The starting design is a 93-residue minibinder that rests two helices and a strand against a largely hydrophobic strand surface of its target, a DUF4773 domain-containing protein from Bdelloidea.

Target: MFYPFLFLIALNIATISSYETKPNWSGTFNVTPLCNRDVCCCLSGEVNVKEIAYFFMTLSGKLVGQCNGLSTFFLPAIKPSTFSTKLPIVGVMNLSEDSTLVTVESPLGTHCNGRAVRKS

Starting design: GKIKLPNVKIEVDYENKEIKVRNFKSRDEAIEVGFAILMKIKEAGLEELFDKIDGFDIEPEINEKGEEVYKIEIEMPKEYLDILADIIKDLFN

In silico complex, binder last:
Amino acid sequence: MFYPFLFLIALNIATISSYETKPNWSGTFNVTPLCNRDVCCCLSGEVNVKEIAYFFMTLSGKLVGQCNGLSTFFLPAIKPSTFSTKLPIVGVMNLSEDSTLVTVESPLGTHCNGRAVRKS
Amino acid sequence: GKIKLPNVKIEVDYENKEIKVRNFKSRDEAIEVGFAILMKIKEAGLEELFDKIDGFDIEPEINEKGEEVYKIEIEMPKEYLDILADIIKDLFN
């Protein structure tokens, strides 16, 4: 008798906790100094992440450094359900648990890593 | 590259301001095609269309054979529907 009751309580608690810990990739982030513009293509200024739907997002912003003449970017992506995702060419994007900090682990080396902080 | 999904149907509804792409076998298949649509828009240099998308949903439905299939529904102002429909058609043949 009490096993079914405890199971129902546990299911509700787990469901509530799951919603509270979901990543929020969308918003505007301010790029902070990290990436070496002399040798890398680096993010600059603000990066905007917009949800297109439950499943997709776009990332846009400005570029500086060794970007083959490009000064802006626009990239559609599948919206991750986790706090870490690998994007081809870009590298591994990590979102902090409170969704306020994004870091990018560059495939070209740590001197090309990126960092951005959510704009309040 | 062309997507080989011969049973997928593209429907444009100008009154309701939407395009439906229907009859996907699975949610993952619909998601993959949905992403391909977004990439095709970018590749065509039509990034301004992203600001015109009012909705982009992937939902289950039951087809005329009684099978559970998935559809993509894209909402946007009617003046952009033909442009998007042409992009989507170019993905399939």
């Amino acid at each position: 008798m009490f096993y079914p009751f405890l199971f129902l309580i546990a299911l509700n608690i787990a469901t509530i906790s799951s919603y509270e810990t979901k990543p929020n990739w969308s918003g505007t982030f301010n790029v902070t100094p990290l990436c070496n513009r002399d040798v890398c293509c680096c993010l600059s200024g603000e990066v905007n992440v917009k949800e297109i739907a439950y499943f997709f997002m776009t990332l846009s912003g400005k570029l500086v450094g060794q970007c083959n003449g490009l000064s802006t970017f626009f990239l559609p992506a599948i919206k991750p359900s986790t706090f870490s995702t690998k994007l081809p060419i870009v590298g591994v994007m990590n979102l902090s648990e409170d969704s306020t900090l994004v870091t990018v682990e560059s495939p070209l080396g740590t001197h090309c890593n990126g960092r951005a902080v959510r704009k309040s | 590259g062309k997507i080989k999904l011969p049973n997928v149907k593209i429907e444009v509804d100008y009154e309701n301001k939407e395009i439906k792409v229907r009859n996907f076998k699975s949610r993952d298949e619909a998601i993959e095609v949905g992403f391909a649509i977004l990439m095709k828009i970018k590749e065509a240099g039509l990034e301004e269309l992203f600001d015109k998308i009012d909705g982009f949903d992937i939902e289950p439905e039951i087809n005329e054979k009684g099978e559970e299939v998935y559809k993509i529904e894209i909402e946007m102002p009617k003046e952009y529907l033909d442009i998007l429909a042409d992009i989507i058609k170019d993905l399939f043949n």

The binder's first helix lies across target Ile52, Phe55, Phe56 and Pro76 to Ile78. Its second helix reaches target Ile52, Thr58 and Phe74, and its Asp51 forms a salt bridge with target Lys50. Its third strand meets target Ile52, Ala53, Phe55 and Phe56.

Every structure here is a prediction, and every verdict on binding is computed from the modelled interface, not measured. Each trial is compared with the baseline, the best design so far. Residues belong to the binder unless marked as the target's.

What does Glu32→Gln/Lys42→Asn do, when Glu32 has no steady target contact and Lys42 rests on target Pro76?

Result: Predicted binding is unchanged, and the baseline stays. Asn42 hydrogen-bonds to the backbone of target Phe74 and Gln32 grazes target Ile78, but Leu38 and Ile53 lose target Ile52. Gains and losses may cancel.

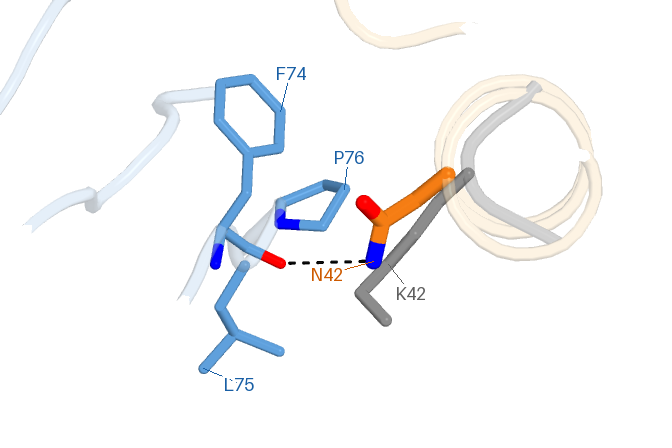
Lys42→Asn beside target Phe74, Leu75 and Pro76, with the old side chain gray, the new one orange and target residues blue. In every panel, a dashed line is a polar contact in that particular model; a bond that most other predictions lack is treated as absent in the text.

What about Leu38→Gly/Phe50→Leu? Leu38 touches target Ile52, Phe56 and Pro76, while Phe50 touches target Ile52, Thr58 and Phe74.

Result: The pair is predicted to be severely damaging, and no reliable pose emerges. Both replacements remove hydrophobic bulk from the middle of the interface, and glycine may also loosen the helix.

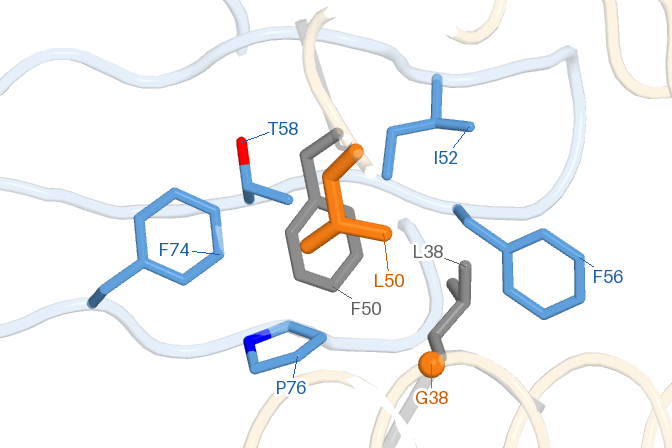
Leu38→Gly/Phe50→Leu, laid onto the earlier pose, with target Ile52, Phe56, Thr58, Phe74 and Pro76.

How does Arg27→Gln/Lys42→Asn fare, with Arg27 lying against target Phe55 and Lys42 against target Pro76?

Result: It ranks far better and becomes the baseline. Gln27 keeps target Phe55, Asn42 again bonds to the backbone of target Phe74, and Ile31 gains target Ile78, though two contacts elsewhere lapse. Shorter, neutral side chains may suit this uncharged patch. Asn42 also appeared in the first trial without a net gain, so the hydrogen bond alone is an insufficient explanation.

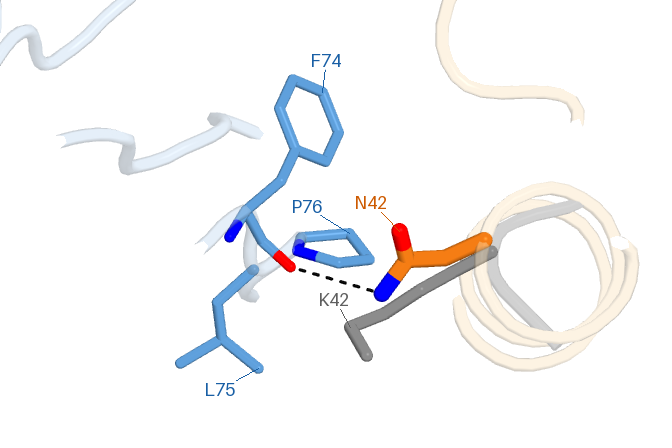
Lys42→Asn with target Phe74, Leu75 and Pro76.

What follows from Gln27→Met/Ile31→Asp? Both old residues touch target Phe55, and Ile31 also meets target Phe56 and Ile78.

Result: The variant scores far below the baseline and cannot be placed with confidence. Burying aspartate's charge among hydrophobic side chains is the likely cost, although Met27 is not tested separately.

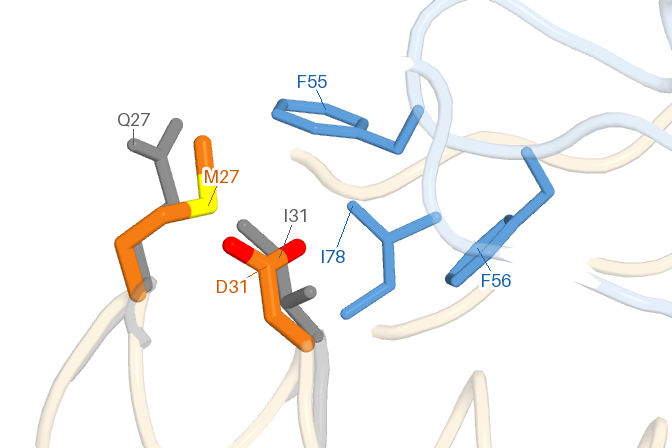
Gln27→Met/Ile31→Asp, laid onto the earlier pose, with target Phe55, Phe56 and Ile78.

Where does Phe35→Leu/Met39→Gln lead, given that Phe35 covers target Pro76, Ala77 and Ile78, and Met39 touches target Pro76?

Result: Predicted binding is improved, and both replacements enter the baseline. Leu35 keeps all three partners, while Gln39 only brushes the proline. Leucine may fit more comfortably than a ring, or glutamine may suit a partly exposed site; the trial cannot separate these.

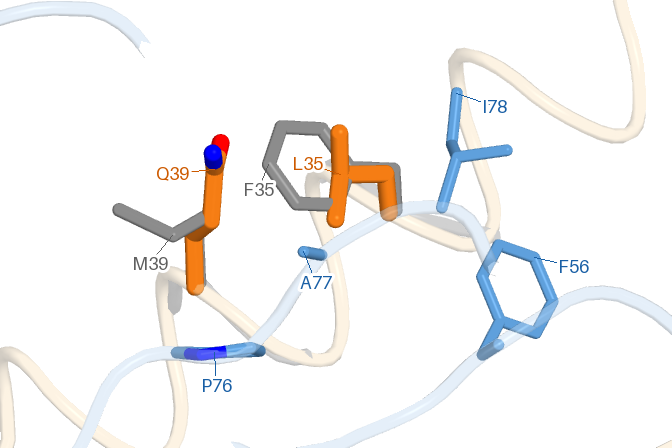
Phe35→Leu/Met39→Gln with target Phe56, Pro76, Ala77 and Ile78.

Does Glu64→Asp matter, in a loop with no steady target contact?

Result: It is predicted to be tolerated, and the baseline stays. Asp64 keeps the charge and likewise stays clear of the target.

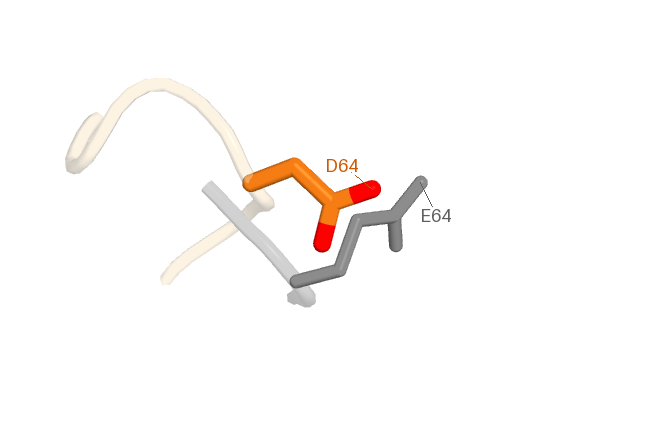
Glu64→Asp, with no target residue near enough to draw.

What happens with Leu35→Ala/Phe50→His? Leu35 spans target Pro76 to Ile78, and Phe50 now meets target Ile52, Thr58, Phe74 and Pro76.

Result: This is predicted to impair binding greatly, leaving no dependable pose. Alanine probably leaves a gap, and histidine brings polarity to a hydrophobic site. Either could be responsible.

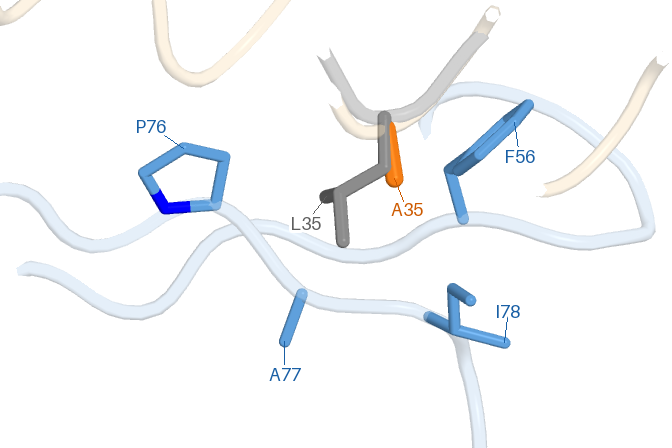
Leu35→Ala, laid onto the earlier pose, with target Phe56, Pro76, Ala77 and Ile78.

And Ile10→Val, at a first-strand position with no lasting target contact?

Result: It ranks level with the baseline and is not kept. Valine makes no steady contact either, and the fold apparently accommodates the missing carbon.

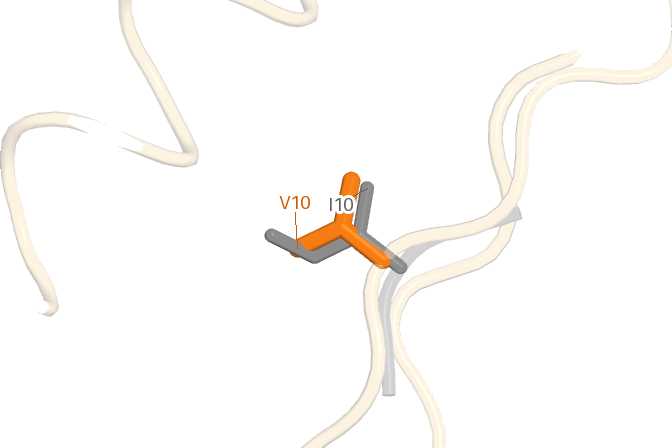
Ile10→Val, with no target residue in range.

What comes of Gln27→Glu/Leu38→Glu, where Gln27 touches target Phe55 and Leu38 sits among target Ile52, Phe56 and Pro76?

Result: The design ranks far worse. The binder takes a different pose, with Glu27 grazing target Pro88 and Glu38 lying along target Ala53 to Phe56, hydrogen-bonded to the backbone of target Tyr54 and Phe55. The original hydrophobic site probably cannot accept the charge, and the new bonds do not compensate.

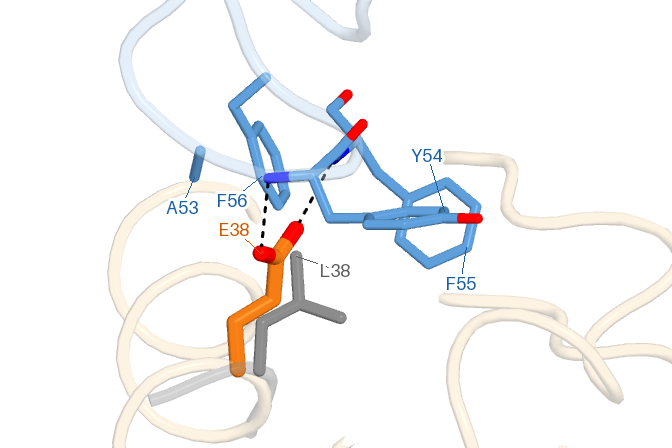
Leu38→Glu with target Ala53, Tyr54, Phe55 and Phe56, the old binder laid onto the new pose.

How does Ile58→Phe fare, where the isoleucine meets target Phe55 and Phe56?

Result: Predicted binding is sharply reduced. Phe58 keeps both partners, but its neighbours rearrange: among other shifts, Gln27 loses target Phe55, Phe50 loses target Thr58, and binder Phe56 trades target Ile52 for target Ala53. The ring may be too bulky for this spot.

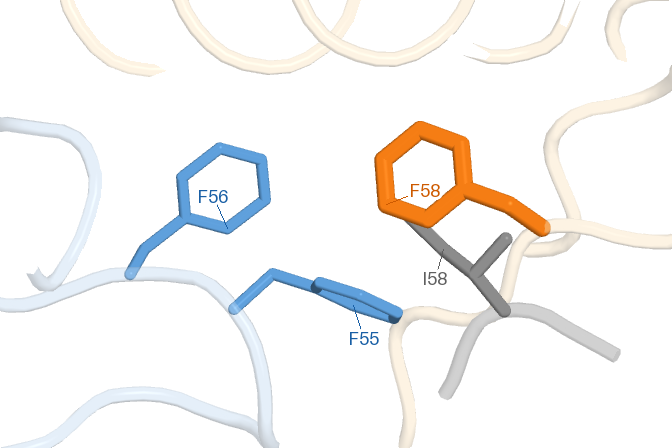
Ile58→Phe with target Phe55 and Phe56.

What does Gln39→Tyr bring to a position that only skims target Pro76?

Result: It scores below the baseline. Tyr39 leans on the proline and hydrogen-bonds to its backbone, while Asn42 loses that residue and Leu35 gains target Phe56. The ring may crowd its neighbour, so an added hydrogen bond need not be a net gain.

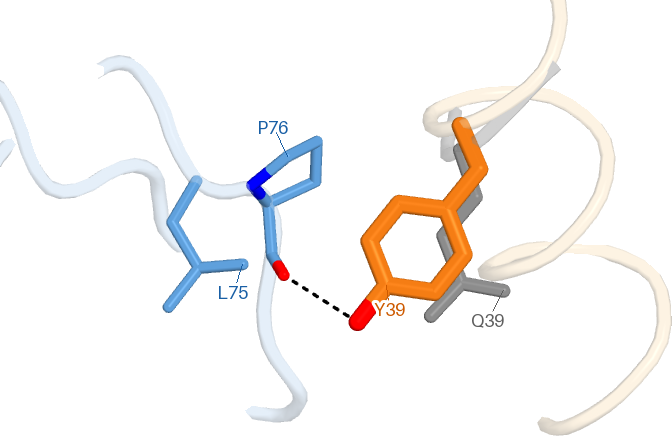
Gln39→Tyr with target Leu75 and Pro76.

What of Glu47→Trp/Phe50→Trp? Both old residues touch target Phe74, and Phe50 also reaches target Ile52, Thr58 and Pro76.

Result: The replacements are predicted to be strongly damaging. The tryptophans keep those partners, while binder Phe56 loses target Ile52. Crowding is plausible, but the contacts explain little of so large a drop.

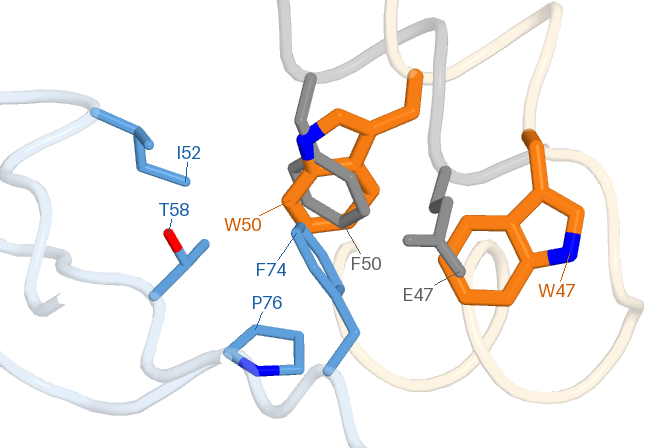
Glu47→Trp/Phe50→Trp with target Ile52, Thr58, Phe74 and Pro76.

How does Ile31→Met/Ile58→Leu compare? Both isoleucines touch target Phe55 and Phe56, and Ile31 adds target Ile78.

Result: It ranks worse, although the same target residues remain in contact. Shape may matter here, since both new side chains lack isoleucine's branch next to the backbone.

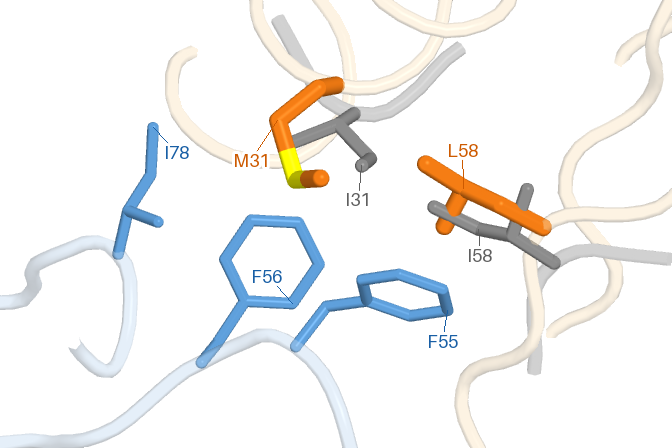
Ile31→Met/Ile58→Leu with target Phe55, Phe56 and Ile78.

What does Phe56→Leu do on the binder's third strand, where the ring meets target Ile52 and Phe56?

Result: Predicted binding is about the same, and the baseline stays. Leu56 keeps target Phe56 but loses target Ile52, while nearby contacts reshuffle. An aromatic ring seems optional here.

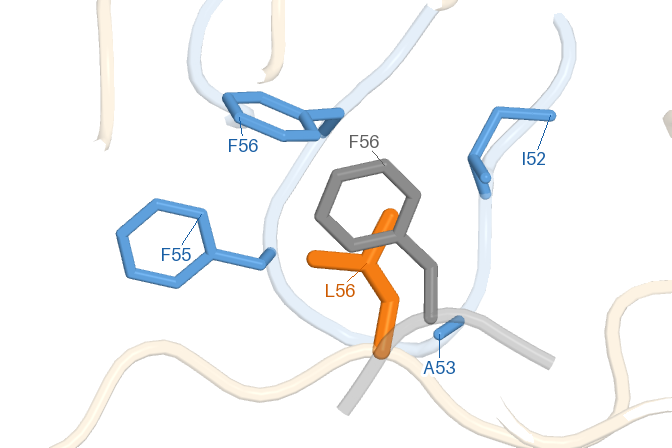
Binder Phe56→Leu with target Ile52, Ala53, Phe55 and Phe56.

And Ile31→Val/Phe56→Ile? Ile31 touches target Phe55, Phe56 and Ile78, and binder Phe56 touches target Ile52 and Phe56.

Result: The pair is predicted to be tolerated, without displacing the baseline. Val31 holds target Phe55 and Ile78, and Ile56 meets target Ala53 and Phe56. Compact, branched hydrophobic residues appear sufficient at both sites.

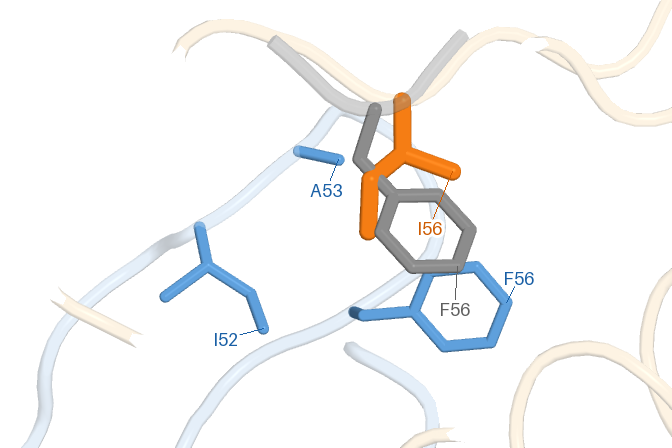
Binder Phe56→Ile with target Ile52, Ala53 and Phe56.

What does Ile31→Phe do amid target Phe55, Phe56 and Ile78?

Result: It is predicted to impair binding. Phe31 retains all three partners, but along the helix, amid other shifts, Gln27 loses target Phe55, Leu35 loses target Ile78 and Asn42 loses its hydrogen bond. The larger side chain may nudge the helix out of place.

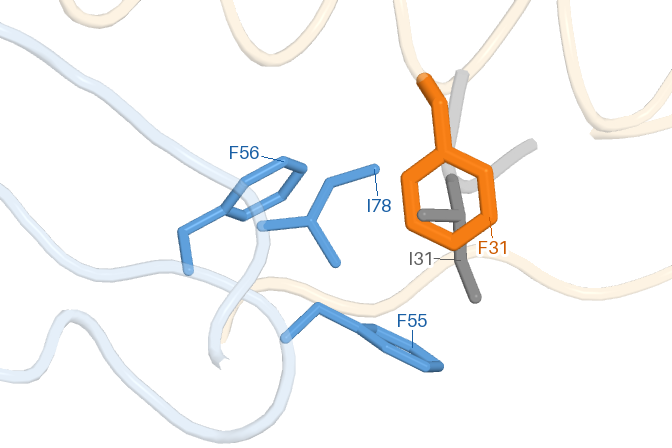
Ile31→Phe with target Phe55, Phe56 and Ile78.

What is the effect of Ile62→Lys, at a third-strand position with no steady target contact?

Result: The replacement is predicted to be advantageous and joins the baseline. Lys62 has no steady contact either. Leu35 gains target Phe56 and Gln39 gains target Pro76, while Gln27, Ile31 and Leu35 each lose a partner. The effect is presumably indirect, and these shifts do not explain it.

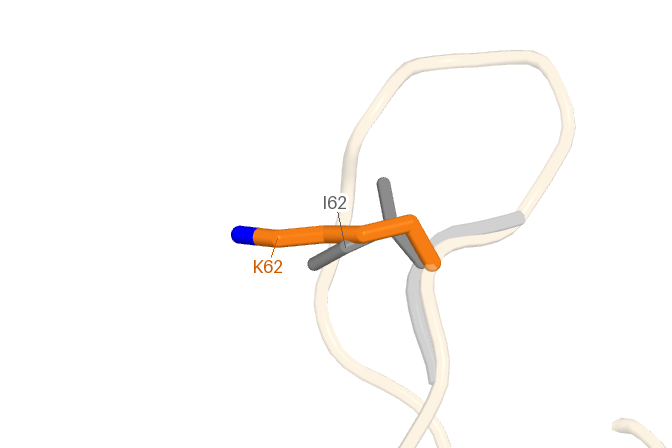
Ile62→Lys, the old binder laid onto the new pose, with no target residue near enough to draw.

What about Asn42→Ser/Gly55→Glu, where Asn42 now rests against target Phe74 and Gly55 grazes target Ala53?

Result: Predicted binding is reduced. Ser42 touches target Pro76 instead, Glu55 finds no steady partner, and Ile53 loses target Ile52, despite small gains for Leu35 and Glu47. Serine may be too short, or glutamate may disturb the strand.

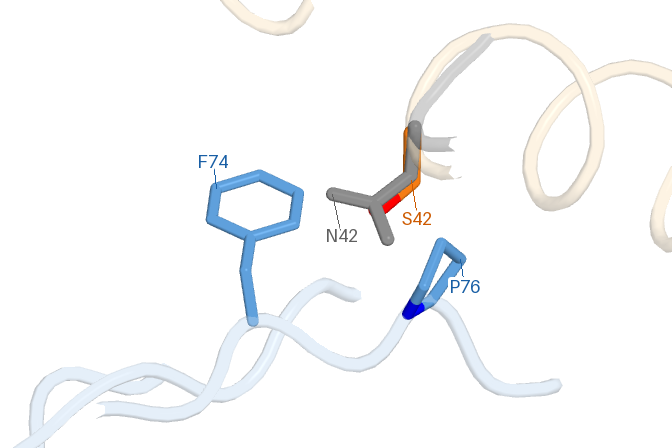
Asn42→Ser with target Phe74 and Pro76, the old binder laid onto the new pose.

The best design overall carries Arg27→Gln/Phe35→Leu/Met39→Gln/Lys42→Asn/Ile62→Lys. It ranks far better than the start, and its interface is predicted with confidence.

Final design: GKIKLPNVKIEVDYENKEIKVRNFKSQDEAIEVGLAILQKINEAGLEELFDKIDGFDIEPEKNEKGEEVYKIEIEMPKEYLDILADIIKDLFN

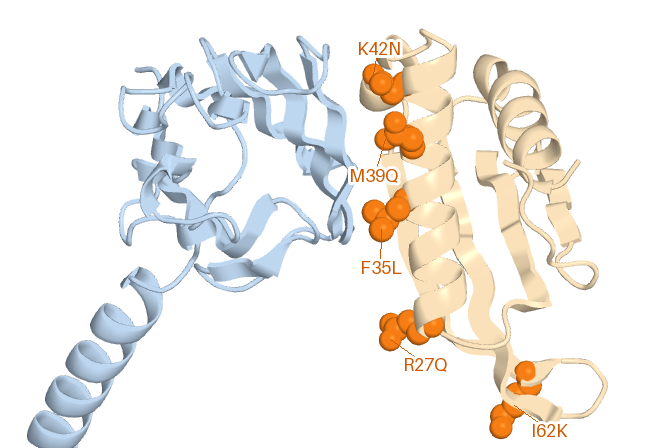
The whole final complex, with the target pale blue, the binder pale orange and side chains that differ from the start as orange spheres.

So what does this target want? The predictions favor closely fitted hydrophobic side chains over target Ile52, Phe55, Phe56, Phe74 and Pro76 to Ile78. Binder positions 31, 35, 38, 50 and 58 carry that interface: isoleucine or valine at 31, leucine at 35 and 38, phenylalanine at 50 and isoleucine at 58. The evidence at 35, 38 and 50 comes only from paired replacements. Position 56 accepts phenylalanine, leucine or isoleucine.

At the rim, the predictions favor neutral polar residues, with glutamine at 27 and 39 and asparagine at 42, alongside lysine at 62 away from the interface. The salt bridge from Asp51 to target Lys50 persists, though it is never tested. The things to avoid are charge in the hydrophobic centre, drastic shrinking of its side chains, and aromatic rings at 31, 39 or 58, which rank worse even when they keep or add contacts.